# Redesigning a nanobody against the RrmJ/FtsJ methyltransferase

The surface covered by this nanobody was a hydrophobic patch of β-strands, bordered by loops and a helix and rimmed with charged side chains. It belonged to the ribosomal RNA methyltransferase RrmJ/FtsJ of an unclassified Desulfotomaculum. All structures and binding effects described here were computed, and none was tested experimentally.

Target sequence: MINIFLDDLREPPEDFVLVKTVEECIEKLKNNQVDILSLDYDLGNGQLTGYDLVKWLVSNHLYPNVIILHSMSRSGRESMLALLEANKPGRVRVLNRGRVY

Starting nanobody: DVQLVESGGGLVQPGGSLRLSCAASGDVNEDSVLGWYRQAPGKQRELVATIYRTVYKEYADSVKGRFTISRDNAKNTVYLQMNSLRPEDTAVYYCNAEVMITSSRFQPYWGQGTLVTVSS

Residues are numbered sequentially along each chain, without an antibody numbering scheme. In the starting model, the nanobody's CDR2 laid Y52 on target I36, V66 and L95, and Y56 on target P13, F16 and I68. CDR3 paired its backbone with the strand at target V94. Nanobody D31, E58 and E98 formed salt bridges with target R93, R97 and R99, respectively. Each mutant was made from the working design, the best sequence so far, and compared with it.

## D31Y/S103L/S104H/F106L

The D31Y/S103L/S104H/F106L mutant was predicted to bind much more weakly. It had no reliable pose, so only the old contacts offered clues. The replacements removed the charge that paired with target R93, the serines that hydrogen-bonded to target K88 and E85, and the ring on target L95. Any of these losses could have contributed.

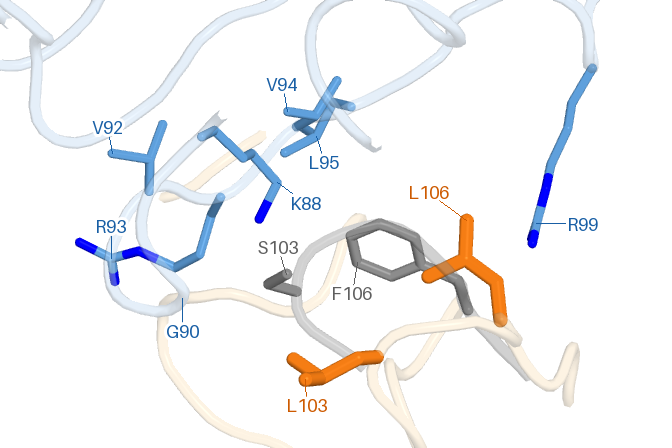
S103L and F106L are overlaid on the earlier pose near target K88, R93 and L95, with old side chains gray, new ones orange and target residues blue. These views use one predicted model apiece and draw its polar contacts as dashes; some don't hold up in repeat predictions, and the text doesn't count them.

## Y52F/P108D

Y52F/P108D came out behind in the prediction. Without the tyrosine hydroxyl, F52 still rested on target I36, V66 and L95, while CDR3 position 108 made no lasting contact as either proline or aspartate. The contacts did not explain the loss.

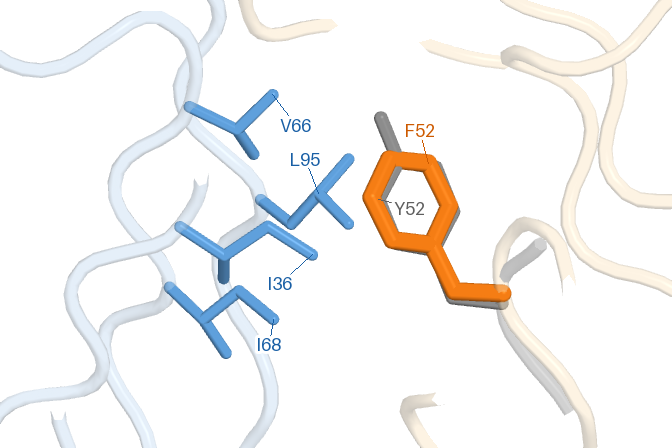
Y52F is shown with target I36, V66, I68 and L95.

## T50I/Y52R/S103V/R105L

A large predicted loss followed T50I/Y52R/S103V/R105L, and the nanobody could not be placed with confidence. Arginine at position 52 would bring a charge onto the hydrophobic patch, a plausible cost. However, the hydroxyls of T50 and S103, residues that had bonded to target R97 and K88, disappeared at the same time.

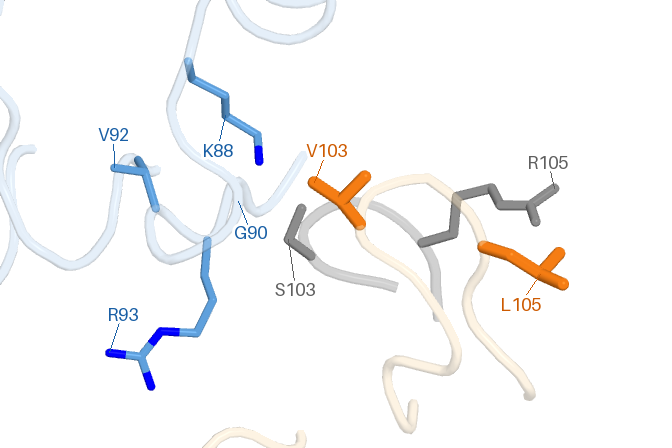
S103V and R105L are overlaid on the earlier pose beside target K88, V92 and R93.

## R53L/S104L

The modelled interface deteriorated with R53L/S104L. Both leucines found nonpolar partners, L53 in target V66 and L104 in target L81. In exchange, the nanobody gave up a salt bridge to target D35 and a hydrogen bond to target E85, and its T50 lost the bond to target R97. The added packing apparently did not repay these losses.

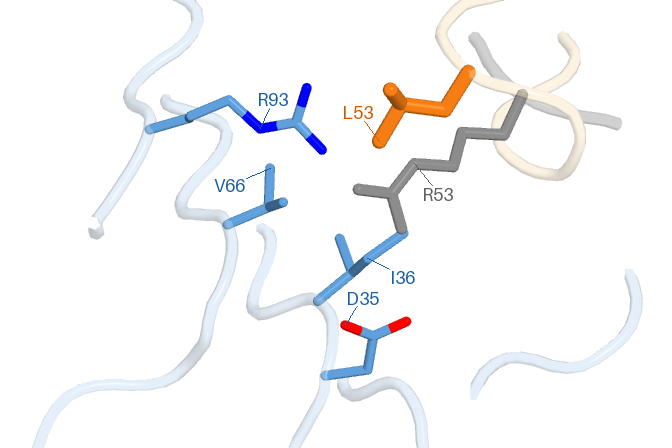
R53L is shown among target D35, I36, V66 and R93.

## Y56W/F106Y

Y56W/F106Y left predicted binding about the same and was not kept. Tryptophan retained target F16 and I68 and reached R97, but lost the contacts with target P13 and S38. Y106 traded packing on target L95 for a hydrogen bond to the backbone of target N96. Gains and losses, the latter including the salt bridge to target R99, seemed to cancel.

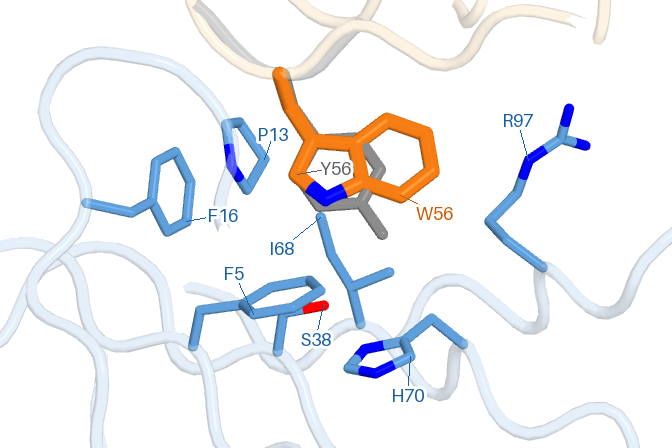
Y56W appears with target P13, F16, S38, I68 and R97.

## T50V/Y56D

T50V/Y56D was predicted to destabilize the complex severely, and no dependable pose emerged. A short, charged aspartate is a poor substitute for the ring that covered target P13, F16 and I68. Valine resembles threonine in shape but cannot reproduce its hydrogen bond to target R97, so both CDR2 replacements may have mattered.

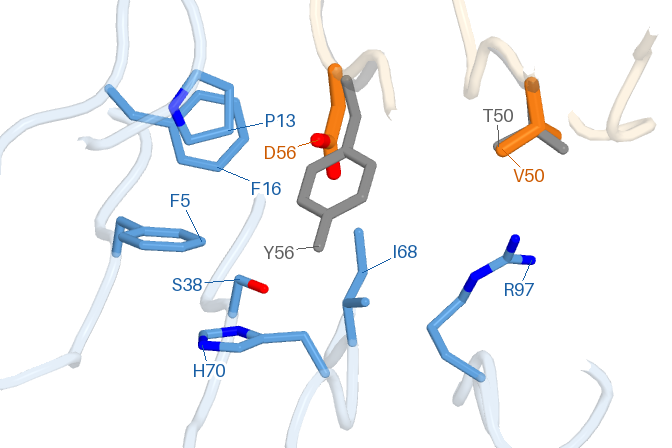
Y56D and T50V are superimposed on the earlier pose near target P13, F16, I68 and R97.

## E30I/Y52F

The E30I/Y52F mutant was predicted to bind more weakly. CDR1 position 30 had no steady partner before or after, and F52 kept the tyrosine's neighbors. The cost may have been indirect, since nanobody T50 lost its bond to target R97 and S103 no longer leaned on target R93.

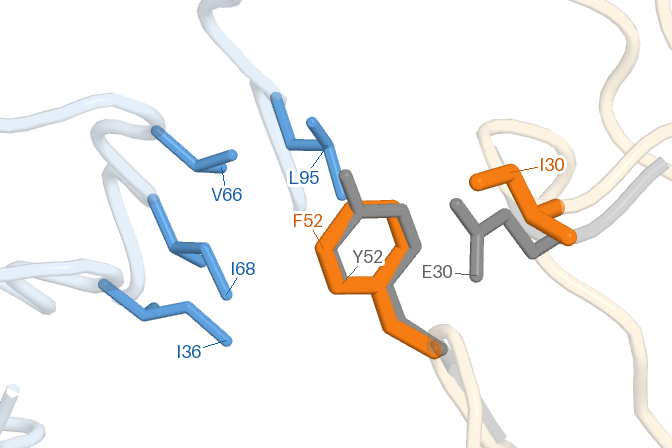
Y52F and E30I are shown with target I36, V66, I68 and L95.

## D31L/Y52E

D31L/Y52E fell far behind in the prediction, with no trustworthy pose. It removed a carboxylate that had paired with target R93 and introduced one where a ring had covered target I36, V66 and L95. Burying an unpaired charge is costly, which may explain part of the result.

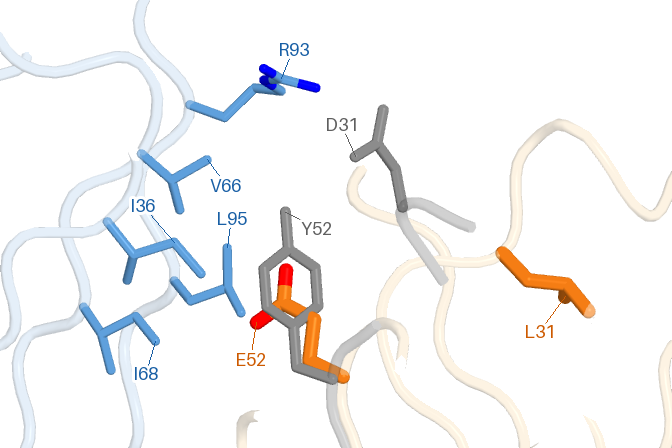
Y52E and D31L are laid onto the earlier pose beside target I36, V66, R93 and L95.

## N29T/Y52F/F106R/Q107I

N29T/Y52F/F106R/Q107I gave a predicted loss. Nanobody positions 29 and 107 remained without steady contacts, and F52 preserved the existing packing. R106 gave up target L95 and only grazed target N96, while nanobody E98 lost its salt bridge to target R99. Another positive charge may have been unwelcome near the target's arginines.

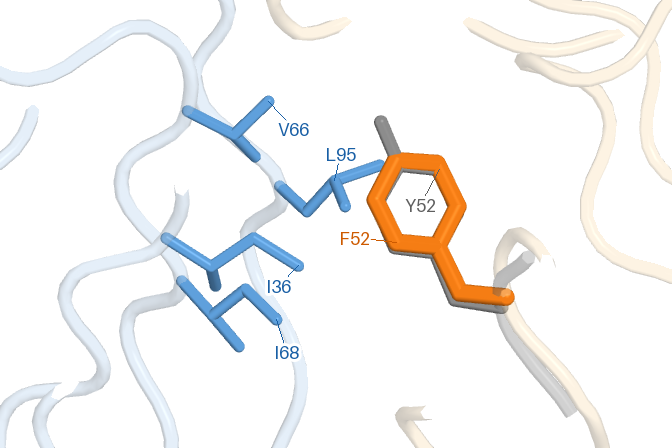
Y52F is drawn against target I36, V66, I68 and L95.

## Y52W/E58S

With Y52W/E58S, the modelled interface deteriorated sharply. The larger ring added target I68 and Y101 to its partners, and S58 also touched target Y101. However, the nanobody shifted, and the salt bridges from E58 to target R97 and from R53 to target D35 were lost. Broader packing apparently could not compensate for the disrupted polar contacts.

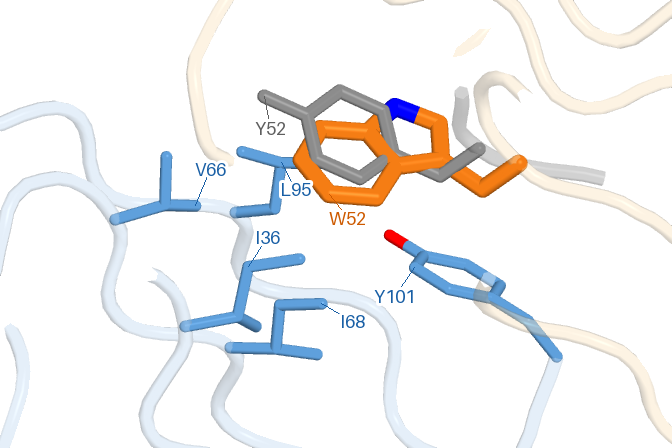
Y52W is shown with target I36, V66, I68, L95 and Y101.

## V33L/Y52F/I101V/T102G

V33L/Y52F/I101V/T102G was predicted to destabilize the complex. V33 in CDR1 had brushed target L95 and R97, whereas leucine made no consistent contact. F52 kept its packing. Positions 101 and 102 had no steady partners, but glycine may have loosened CDR3, since neighboring S103 and S104 stopped resting on target R93 and E85.

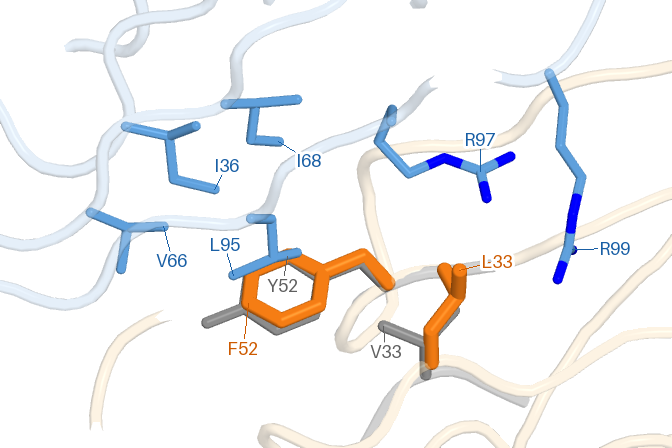
Y52F and V33L appear with target I36, V66, L95 and R97.

## D31I/T50K/S103K/F106L

The prediction put D31I/T50K/S103K/F106L far behind and left its pose uncertain. Lysines replaced residues that had hydrogen-bonded to target R97 and K88, while D31I removed an acidic partner of target R93. Charge repulsion was a likely contributor, although the ring on target L95 was also removed.

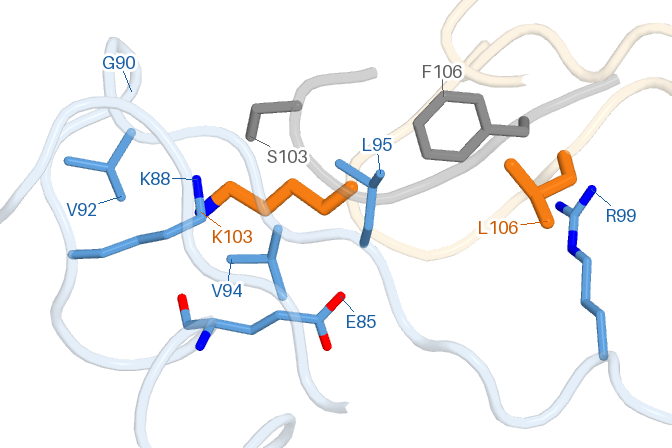
S103K and F106L are overlaid on the earlier pose near target E85, K88 and L95.

## V33I/V55P

V33I/V55P brought a large predicted loss, and no clear pose was found. Both valines had made only glancing contacts, V55 with a region including target P13 through F16, so lost packing explained little. Proline restricts the backbone and might have distorted CDR2 next to Y56.

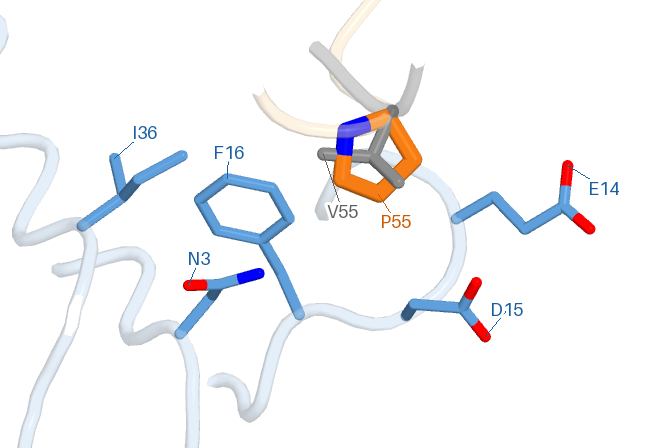
V55P is superimposed on the earlier pose beside target N3, E14, D15, F16 and I36.

## V33T/V55L/Y56F/S103F

Much weaker binding was predicted for V33T/V55L/Y56F/S103F, which could not be positioned reliably. The phenylalanines lacked the hydroxyls of Y56 and S103, residues that had bonded to target S38 and K88. A bulky ring at 103 might also have disturbed backbone pairing with target V94, but the individual effects could not be separated.

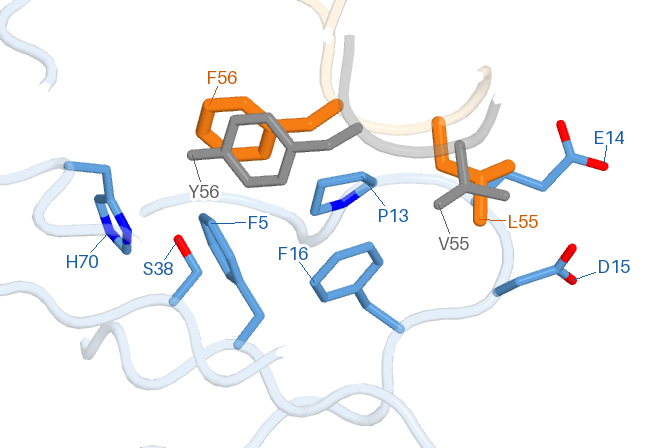
Y56F and V55L are shown near target P13, E14, F16 and S38.

## Y52M/K57Y

Y52M/K57Y was predicted to destabilize the complex greatly and yielded no convincing pose. Methionine is hydrophobic, but its flexible chain may have fitted target I36, V66 and L95 less well than a flat ring. Nanobody K57 had no persistent contact, leaving its role unclear. The starting sequence remained the working design.

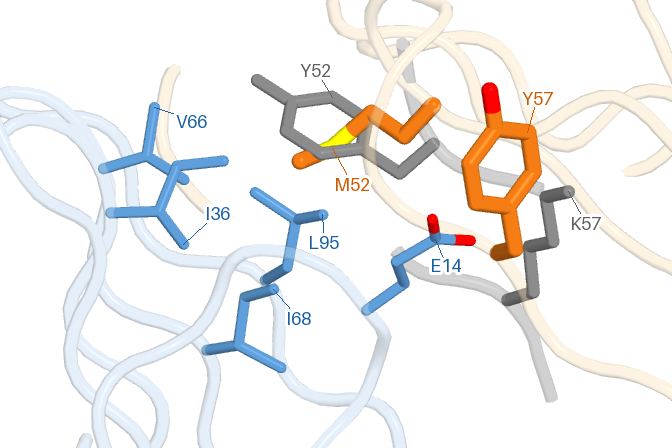
Y52M and K57Y are drawn with target E14, I36, V66 and L95.

## M100Q/F106E

M100Q/F106E came out ahead in the prediction and became the working design. In CDR3, Q100 lay against target R93 as methionine had. E106 still touched target L95 and formed a salt bridge with R93, while nanobody D31 exchanged its own bridge to that arginine for a backbone hydrogen bond. Polar side chains may have suited this charged edge, although neither replacement was tested alone.

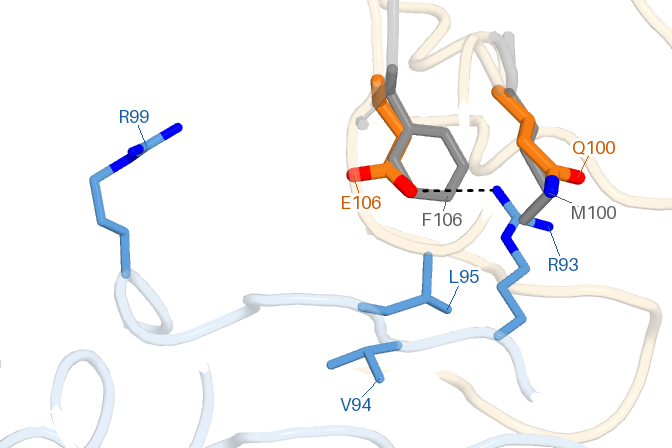
F106E and M100Q are shown with target R93, V94, L95 and R99.

## Y52F/P108D with Q100 and E106 present

In this background, Y52F/P108D gave a predicted gain and was carried forward. F52 again covered target I36, V66 and L95, but D108 now formed a salt bridge with target R99. Nanobody E98 also gained a bridge to target R97, and V55 settled against target F16.

The same pair had come out behind in the starting sequence, where D108 found no partner. M100Q/F106E may have repositioned CDR3 enough for the aspartate to reach one. The value of a replacement thus depended on the sequence around it.

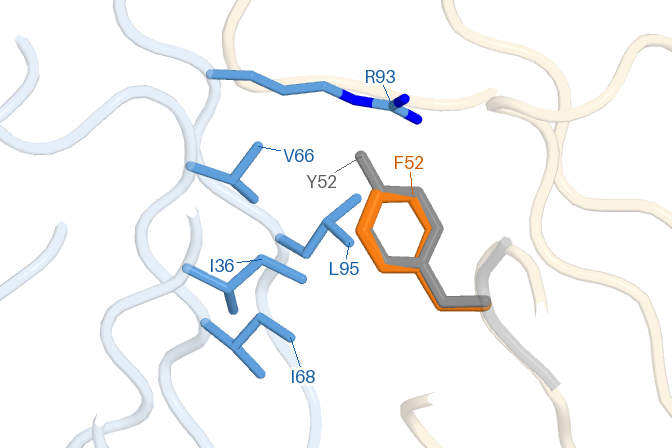
Y52F appears beside target I36, V66, I68, R93 and L95.

## V33F/E58F/S104R/E106M

The V33F/E58F/S104R/E106M mutant was predicted to bind much more tightly and became the working design. In a shifted pose, F33 covered target I68, L95 and R97, where valine had rested only on L95. F58 exchanged a salt bridge with target R97 for packing against target Y101. R104 left target E85, paired with E78 and lay along L81 in the target's helix, and made a backbone hydrogen bond to target N96.

M106 made only slight contact, but nanobody D31 resumed the salt bridge with target R93. Wider aromatic coverage and the new link to the helix plausibly outweighed the losses, which included the bridge to target D35. The gain belonged to the replacements as a group.

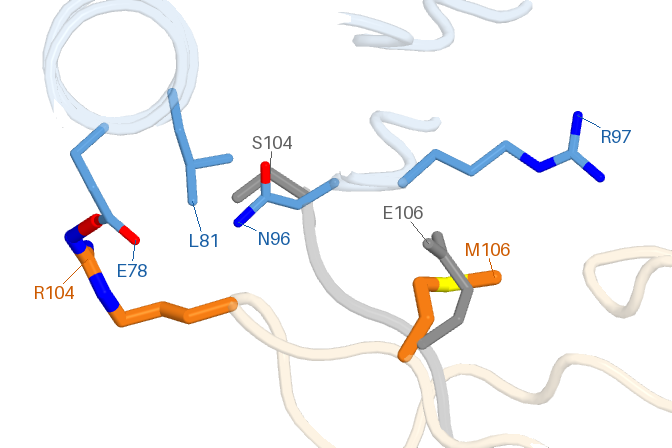
S104R and E106M are shown with target E78, L81, N96 and R97, with the parent nanobody laid onto the mutant's pose.

## F33V/F58E/Q100M/M106F

F33V/F58E/Q100M/M106F produced a large predicted loss and was not kept. Each replacement restored a starting residue. V33 touched target R97 but no longer covered I68 and L95, M100 lost glutamine's hydrogen bond to the backbone of target V94, and F106 found no steady partner. Although E58 engaged target R99 and Y101, nanobody Y56 and K57 lost their hydrogen bonds to target R97, V100 and E14. The retained F52, R104 and D108 were evidently insufficient to preserve the predicted binding strength.

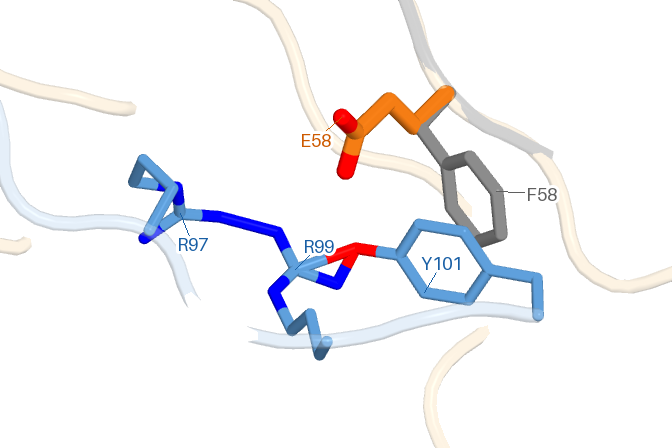
F58E is shown with target R97, R99 and Y101, with the parent nanobody laid onto the mutant's pose.

## V33F/Y52F/E58F/M100Q/S104R/F106M/P108D

The best design overall carried these replacements relative to the start. Its interface was modelled with confidence, and it was predicted to bind much more tightly than the starting nanobody.

Final nanobody: DVQLVESGGGLVQPGGSLRLSCAASGDVNEDSFLGWYRQAPGKQRELVATIFRTVYKFYADSVKGRFTISRDNAKNTVYLQMNSLRPEDTAVYYCNAEVQITSRRMQDYWGQGTLVTVSS

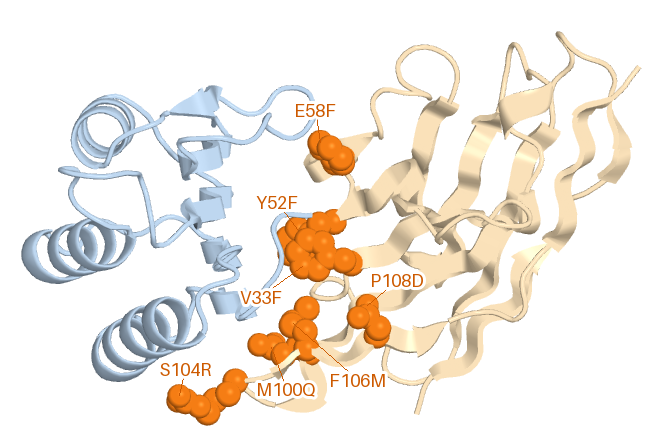
The whole final complex is shown with the target pale blue, the nanobody pale orange and the side chains that differ from the start as orange spheres.

## What this target wants from a binder

The predictions favored an aromatic center. Nanobody F33 and F52 together covered target I36, V66, I68 and L95, and F58 met target Y101. Y56 combined packing on target P13, F16 and I68 with hydrogen bonds to target R97 and V100.

Around that center, they favored complementary charges: acidic residues at nanobody positions 31, 98 and 108 for target R93, R97 and R99, and basic R104 and framework K64 for target E78 and E11. Hydrogen bonds from nanobody Q100 and K57 to the target backbone completed the rim.

The models disfavored combinations that replaced the rings at nanobody positions 52 or 56 with charged or flexible chains, removed D31, put proline at 55, or brought lysines toward the target's basic residues. Because replacements always came in groups, these preferences applied to combinations, and the most favored one extended hydrophobic coverage while keeping the target's arginines paired.